Target: transcription termination/antitermination protein NusG from Bacillota, possibly a single domain of it.

Target sequence: MHWYALFVEAGKEELVQTLINKYIDEPTVRTLVPKRKICEKRKGKYFHIDKPLFPGYVLIHTQMNTTIYYKLKEIPKYYRLLNMYNNKETNNQINTRVVHDTEQKHPEPTYLFSEISDNEMSLVLQLLGDEQVIDYSRVYFINSKVIVQSGPLKGKEGIIKKVNKHKKRVKILLNFMGNEIAMDVGIELLSSREYIDPTGP

Starting binder: MKELIEKFEQLLKDFQNMGPGSDLNPLEKRLDELMKEFREEEKNMSPEEKKELDSVIKKVLKIYMDEAKERQ

Folding the sequences together gives this model.
């Protein structure tokens, strides 16, 4: 069982996920479209929205074989994945080898599925917890240093690159298929009263 | 719930009535929007409502897959 990245049209990740879940009759295929919650302020109102962690990717957990591979190719928007080079700038780190069945009548073609390393997926899954959305972390500041009191970023402060108090976001750095990817995740700013709560640390 | 089923049924009819060479993008956008609404409401659906809605959704997705393949 390994994790794979399926390239799809950006903005179609959840549509493709639904198509896979409803039309690929393989009980060992599990899909994930990981998201991050962001607070946006427009015209004085706050909106909480979910954005994809990896736009253009549906993550698949399965034991990949030629049957599953060709069923995935039948899903609409897959042609953006078929013959597109996946992370060509990092080609030394990603094996896009052809999945062969020796009894198959068409023994190629080149496949664009990239196996996601267990180390990269472990961090992603830890941030998600039992959810498919990285929720807000509750944070406060001491001497301009961010401290995570609770939430997905607790114990993972080392991946925080920048803090934006005004937008209630932090920029984190993830590795994904051999590439460093920076992204914003939402935070909840604790007041000084909440920080010095008698029941706190 | 009844309203969402009716929206999916109307979308299905619109897919079925597509003319040759029709642009798929408007119906695909409506499908995306309805799928988002479905995911938000799925949490609050009874098993009966979910089963009825799932039947209509599968029909819509099937015709969408067929139409999208013809345009690739």
């Amino acid at each position: 069982m390994h994790w794979y990245a399926l390239f799809v049209e950006a903005g179609k990740e959840e549509l493709v996920q639904t198509l896979i879940n409803k039309y690929i009759d393989e009980p060992t295929v599990r899909t994930l479209v990981p998201k991050r919650k962001i607070c946006e302020k427009r015209k004085g109102k706050y909106f909480h929205i979910d954005k994809p962690l990896f736009p253009g990717y549906v993550l698949i957990h399965t034991q990949m074989n030629t049957t599953i591979y060709y069923k995935l190719k039948e899903i609409p928007k897959y042609y953006r994945l078929l013959n597109m080079y996946n992370n060509k700038e990092t080609n030394n780190q990603i094996n896009t080898r052809v999945v062969h069945d020796t009894e198959q009548k068409h023994p190629e073609p080149t496949y664009l599925f990239s196996e996601i390393s267990d180390n990269e997926m472990s961090l992603v899954l830890q941030l998600l917890g039992d959810e498919q959305v990285i929720d807000y972390s509750r944070v406060y500041f001491i001497n301009s240093k961010v401290i995570v009191q609770s939430g997905p970023l607790k114990g993972k402060e080392g991946i925080i690159k920048k803090v934006n108090k005004h937008k209630k976001r932090v920029k984190i750095l993830l590795n994904f298929m051999g590439n460093e990817i920076a992204m914003d995740v939402g935070i909840e700013l604790l007041s000084s009263r909440e920080y010095i709560d008698p029941t706190g640390p | 719930m009844k309203e969402l089923i009716e929206k999916f049924e109307q979308l299905l009819k619109d897919f079925q009535n597509m003319g040759p060479g029709s642009d798929l993008n408007p119906l695909e956008k409506r499908l995306d929007e309805l799928m988002k609404e479905f995911r938000e409401e799925e949490k609050n659906m009874s098993p009966e409502e979910k089963k009825e809605l799932d039947s209509v959704i599968k029909k819509v997705l099937k015709i969408y897959m067929d139409e999208a393949k013809e345009r690739q």

All structures and outcomes here are predictions from modelled interfaces, not measurements.

## Round 1: L31F

Binder L31, in helix 2, rested against target L15. With phenylalanine there, the variant scored below the starting design. It had no reliable pose, so a ring too bulky for this spot was only a possible explanation.

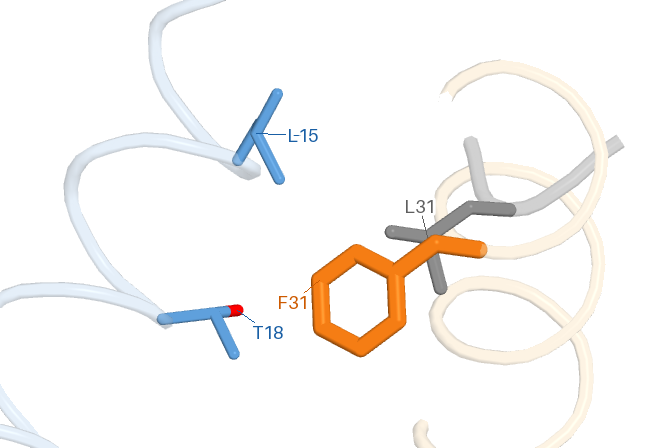
L31F beside target L15 and T18, with the old side chain gray, the new one orange and target residues blue. Only one of the repeated predictions is pictured each time, with dashes for its possible hydrogen bonds; the discussion ignores those that don't recur across predictions.

## Round 2: Y64F

In helix 3, binder Y64 lay against target L15, L19 and P76. Y64F scored below the start and could not be placed with confidence. The hydroxyl may have mattered, although the original contacts did not show why.

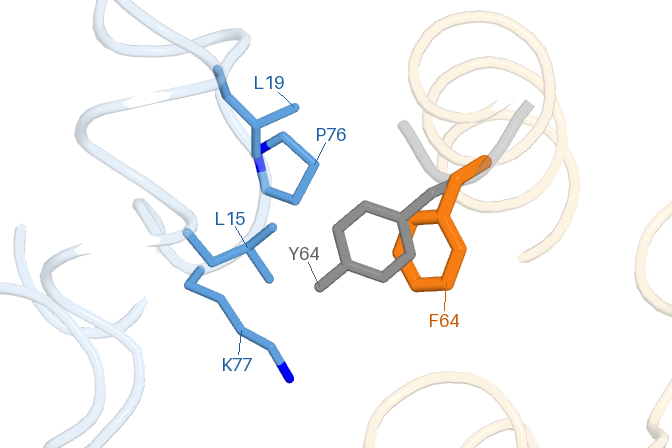
Y64F overlaid on the earlier pose, with target L15, L19, P76 and K77.

## Round 3: E28D+A68V

Binder E28 formed salt bridges with target K12 and K77, while binder A68 touched target P76. The pair scored below the start, leaving the pose uncertain. Aspartate may have been too short or valine too bulky; their effects could not be separated.

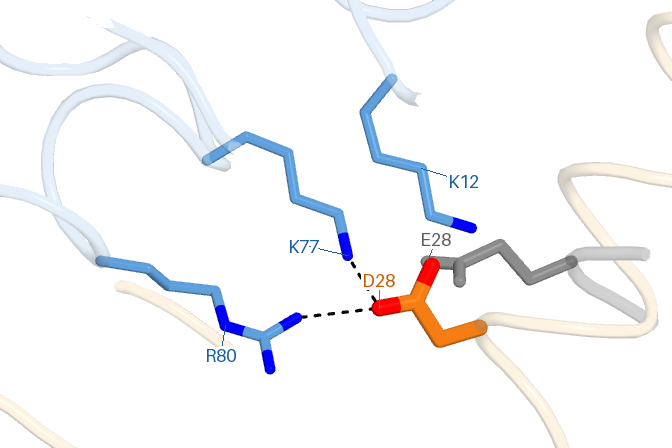
E28D with target K12, K77 and R80.

## Round 4: E28K

This mutation reversed the binder charge that paired with target K12 and K77. It scored below the start. No dependable pose emerged, plausibly because a lysine would repel the former partners.

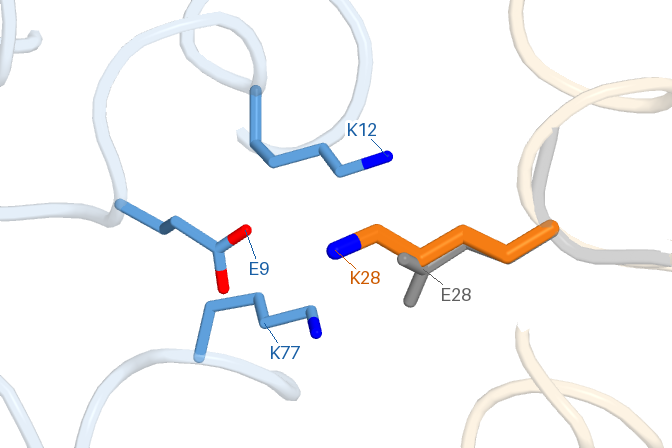
E28K overlaid on the earlier pose, with target E9, K12 and K77.

## Round 5: L61A+K69R

Binder L61 contacted target L19 and K22, and binder K69 made a salt bridge with target E74. The double mutant scored below the start. Its placement was unresolved, and neither the smaller side chain at 61 nor the larger cation at 69 could be blamed alone.

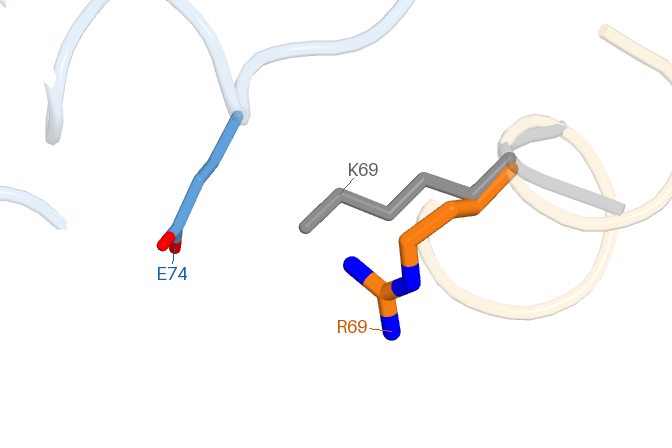
K69R overlaid on the earlier pose, with target E74.

## Round 6: Y64D

Aspartate replaced the binder ring that covered target L15, L19 and P76. The result scored below the start, with no convincing pose. A short, charged side chain probably suited this nonpolar patch poorly.

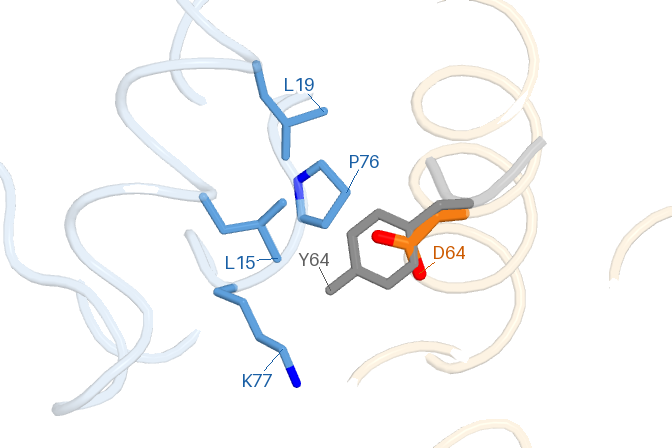
Y64D overlaid on the earlier pose, with target L15, L19, P76 and K77.

## Round 7: E28R+Q72N

Binder E28 bridged target K12 and K77, whereas the binder's terminal Q72 only grazed target I75, P76 and K77. The variant scored about level with the start, which remained the current lead.

The binder sat differently, however. Its R28 lay against target F7 and A10 and hydrogen-bonded to the backbone of target V8, while its N72 made a backbone hydrogen bond with target R36. The tie therefore did not show that arginine suited the original site.

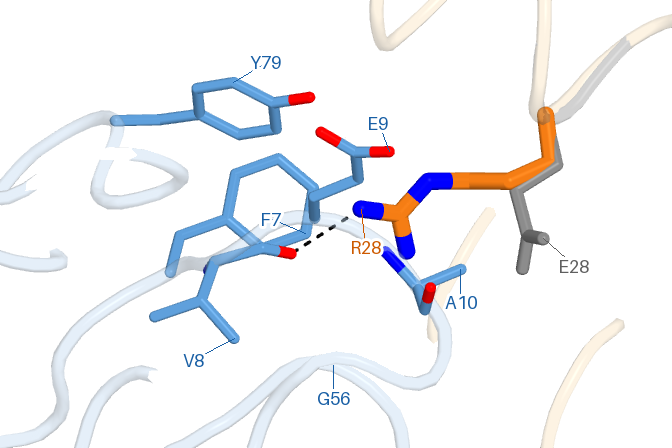
E28R with the old binder overlaid on the new pose, near target F7, V8, E9 and A10.

## Round 8: D32E

Binder D32, in helix 2, formed a salt bridge with target K12. Glutamate scored above the start, and this design became the current lead. E32 kept the bridge and also reached target L15, suggesting that the extra methylene added packing without sacrificing the charge pair.

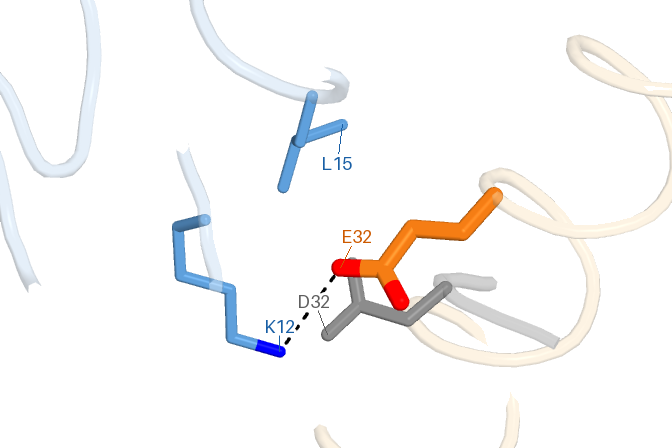
D32E with target K12 and L15.

## Round 9: D66K

Binder D66, in helix 3, had no consistent contact with the target. The charge reversal scored above the current lead and was carried forward with D32E. K66 had no consistent contact either, so the interface did not explain the gain; overall charge or interactions within the binder may have contributed.

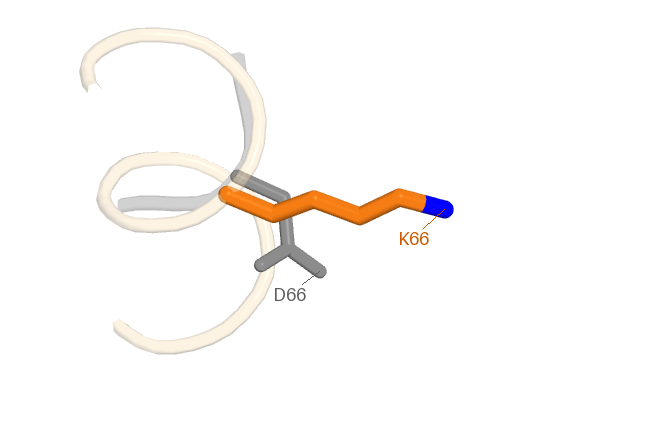
D66K, with no target residue near enough to draw.

## Round 10: I57Q+L61A

In the current lead, binder I57 no longer held its starting contact with target K22, while binder L61 lay against target T18, L19 and K22. Together the mutations scored far above that design, and both were kept.

Q57 rested against target K22 and hydrogen-bonded to it, while A61 only brushed target L19 and K22. Binder K58 gained a salt bridge with target D25, although binder Y64 lost target L15 and binder M65 lost target L19. Helix 3 may have settled toward the polar contacts. L61A had also been part of the losing pair in round 5, so neither mutation could be credited alone.

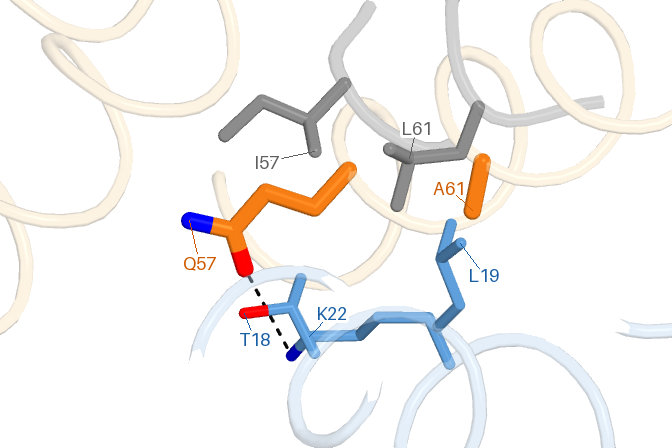
I57Q+L61A with target T18, L19 and K22.

## Round 11: K58A

Binder K58 leaned on target K22 and paired with target D25. Trimming it to alanine scored below the current lead. A58 hardly reached K22 and the salt bridge was gone, a loss that apparently outweighed binder M65 regaining target L19.

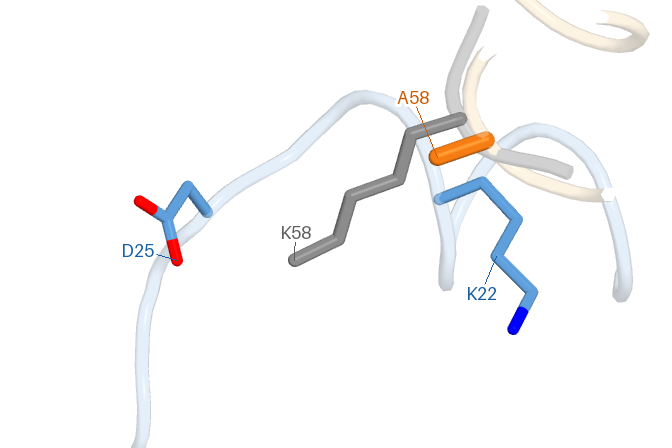
K58A with target K22 and D25.

## Round 12: F38Y

Binder F38, in helix 2, made no lasting contact with the target. Tyrosine scored roughly even with the current lead and was not kept. Y38 also found no steady target partner, probably explaining why the hydroxyl mattered little.

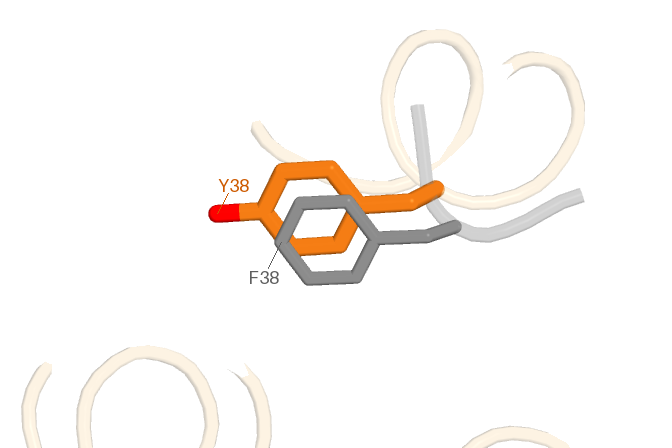
F38Y, with no target residue near enough to draw.

## Round 13: E32T+M35F

Binder E32 paired with target K12 and touched target L15; binder M35 sat against target T18. This combination scored far below the current lead.

T32 lost the salt bridge and only skimmed L15. F35 contacted both L15 and T18, and binder R39 gained a hydrogen bond to target T18. The missing charge pair was a likely cause, but a cost from the rigid ring could not be excluded.

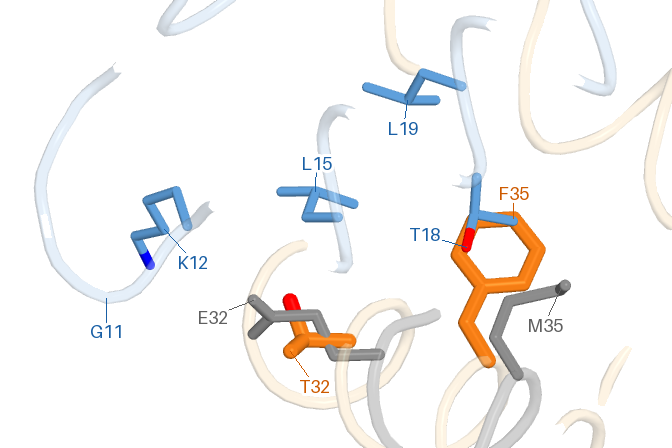
E32T+M35F with target K12, L15 and T18.

## Round 14: R39K+I63E

Binder R39 lay against target E14 and formed a salt bridge with it, while binder I63 had no stable target contact. The pair scored on a par with the current lead and was not adopted.

K39 preserved the bridge and hydrogen-bonded to target Q17. Binder A61 and M65 picked up target Y23 and L19, respectively, while binder L31 lost target L15. Keeping the positive charge may have sufficed, with the other shifts balancing out.

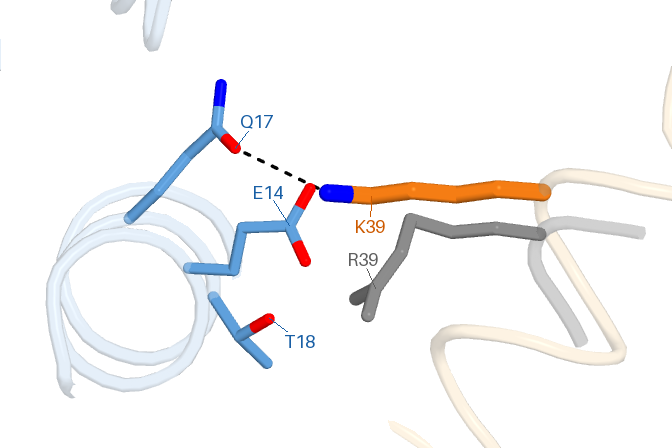
R39K with target E14, Q17 and T18.

## Round 15: E28D+E32F

Both binder glutamates touched target L15 and paired with target K12, and E28 also bridged to target K77. The variant scored far below the current lead and had no trustworthy pose. Shortening one acid and removing the other probably disrupted the pairing with these lysines.

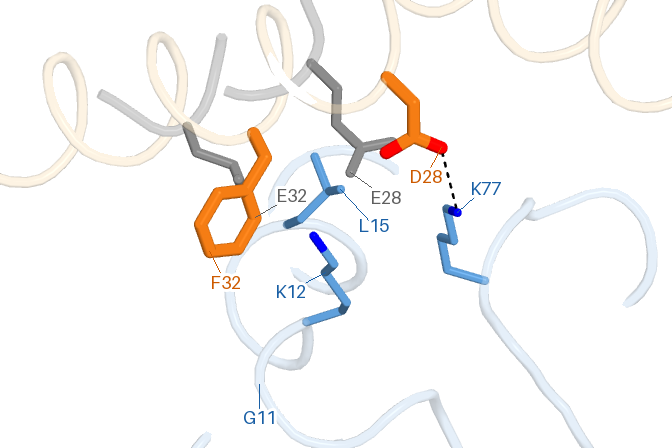
E28D+E32F with target G11, K12, L15 and K77.

## The resulting design

The best design carried D32E+I57Q+L61A+D66K. It scored far above the start, and its interface was predicted with confidence.

Final binder: MKELIEKFEQLLKDFQNMGPGSDLNPLEKRLEELMKEFREEEKNMSPEEKKELDSVQKKVAKIYMKEAKERQ

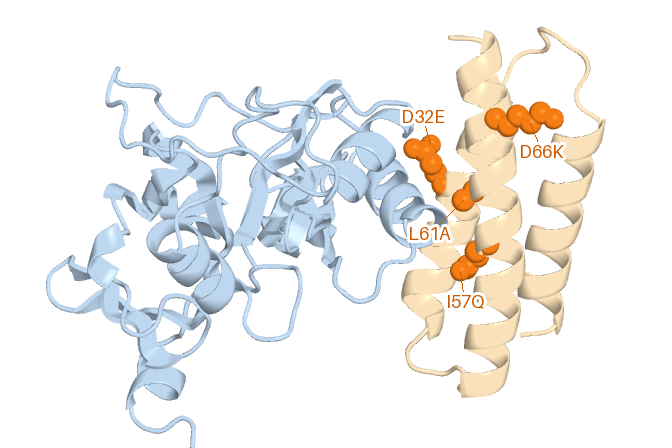
The final complex, with the target pale blue, the binder pale orange and side chains changed from the start as orange spheres.

## What the predictions favored

On binder helix 2, the predictions favored glutamates at 28 and 32, long enough to touch target L15 while pairing with target K12 and, for E28, K77. Binder L31 and M35 supplied nonpolar contact with target L15 and T18. Position 39 suited a cation facing target E14, apparently either arginine or lysine.

On helix 3, they favored polar Q57 together with small A61. Binder D54 and Q57 engaged target K22, and binder K58 provided the positive charge for target D25. Binder Y64, M65 and A68 covered the patch around target L19, Y23 and P76, with tyrosine preferred over phenylalanine or aspartate at 64. Lysine scored above aspartate at 66 without a steady target contact. Binder D54 and M65 were never varied.

The predictions argued against L31F, E28K, K58A and either replacement of Y64. Every pair that shortened binder E28 or removed the acid at 32 also scored lower, though those mutations were never tried alone.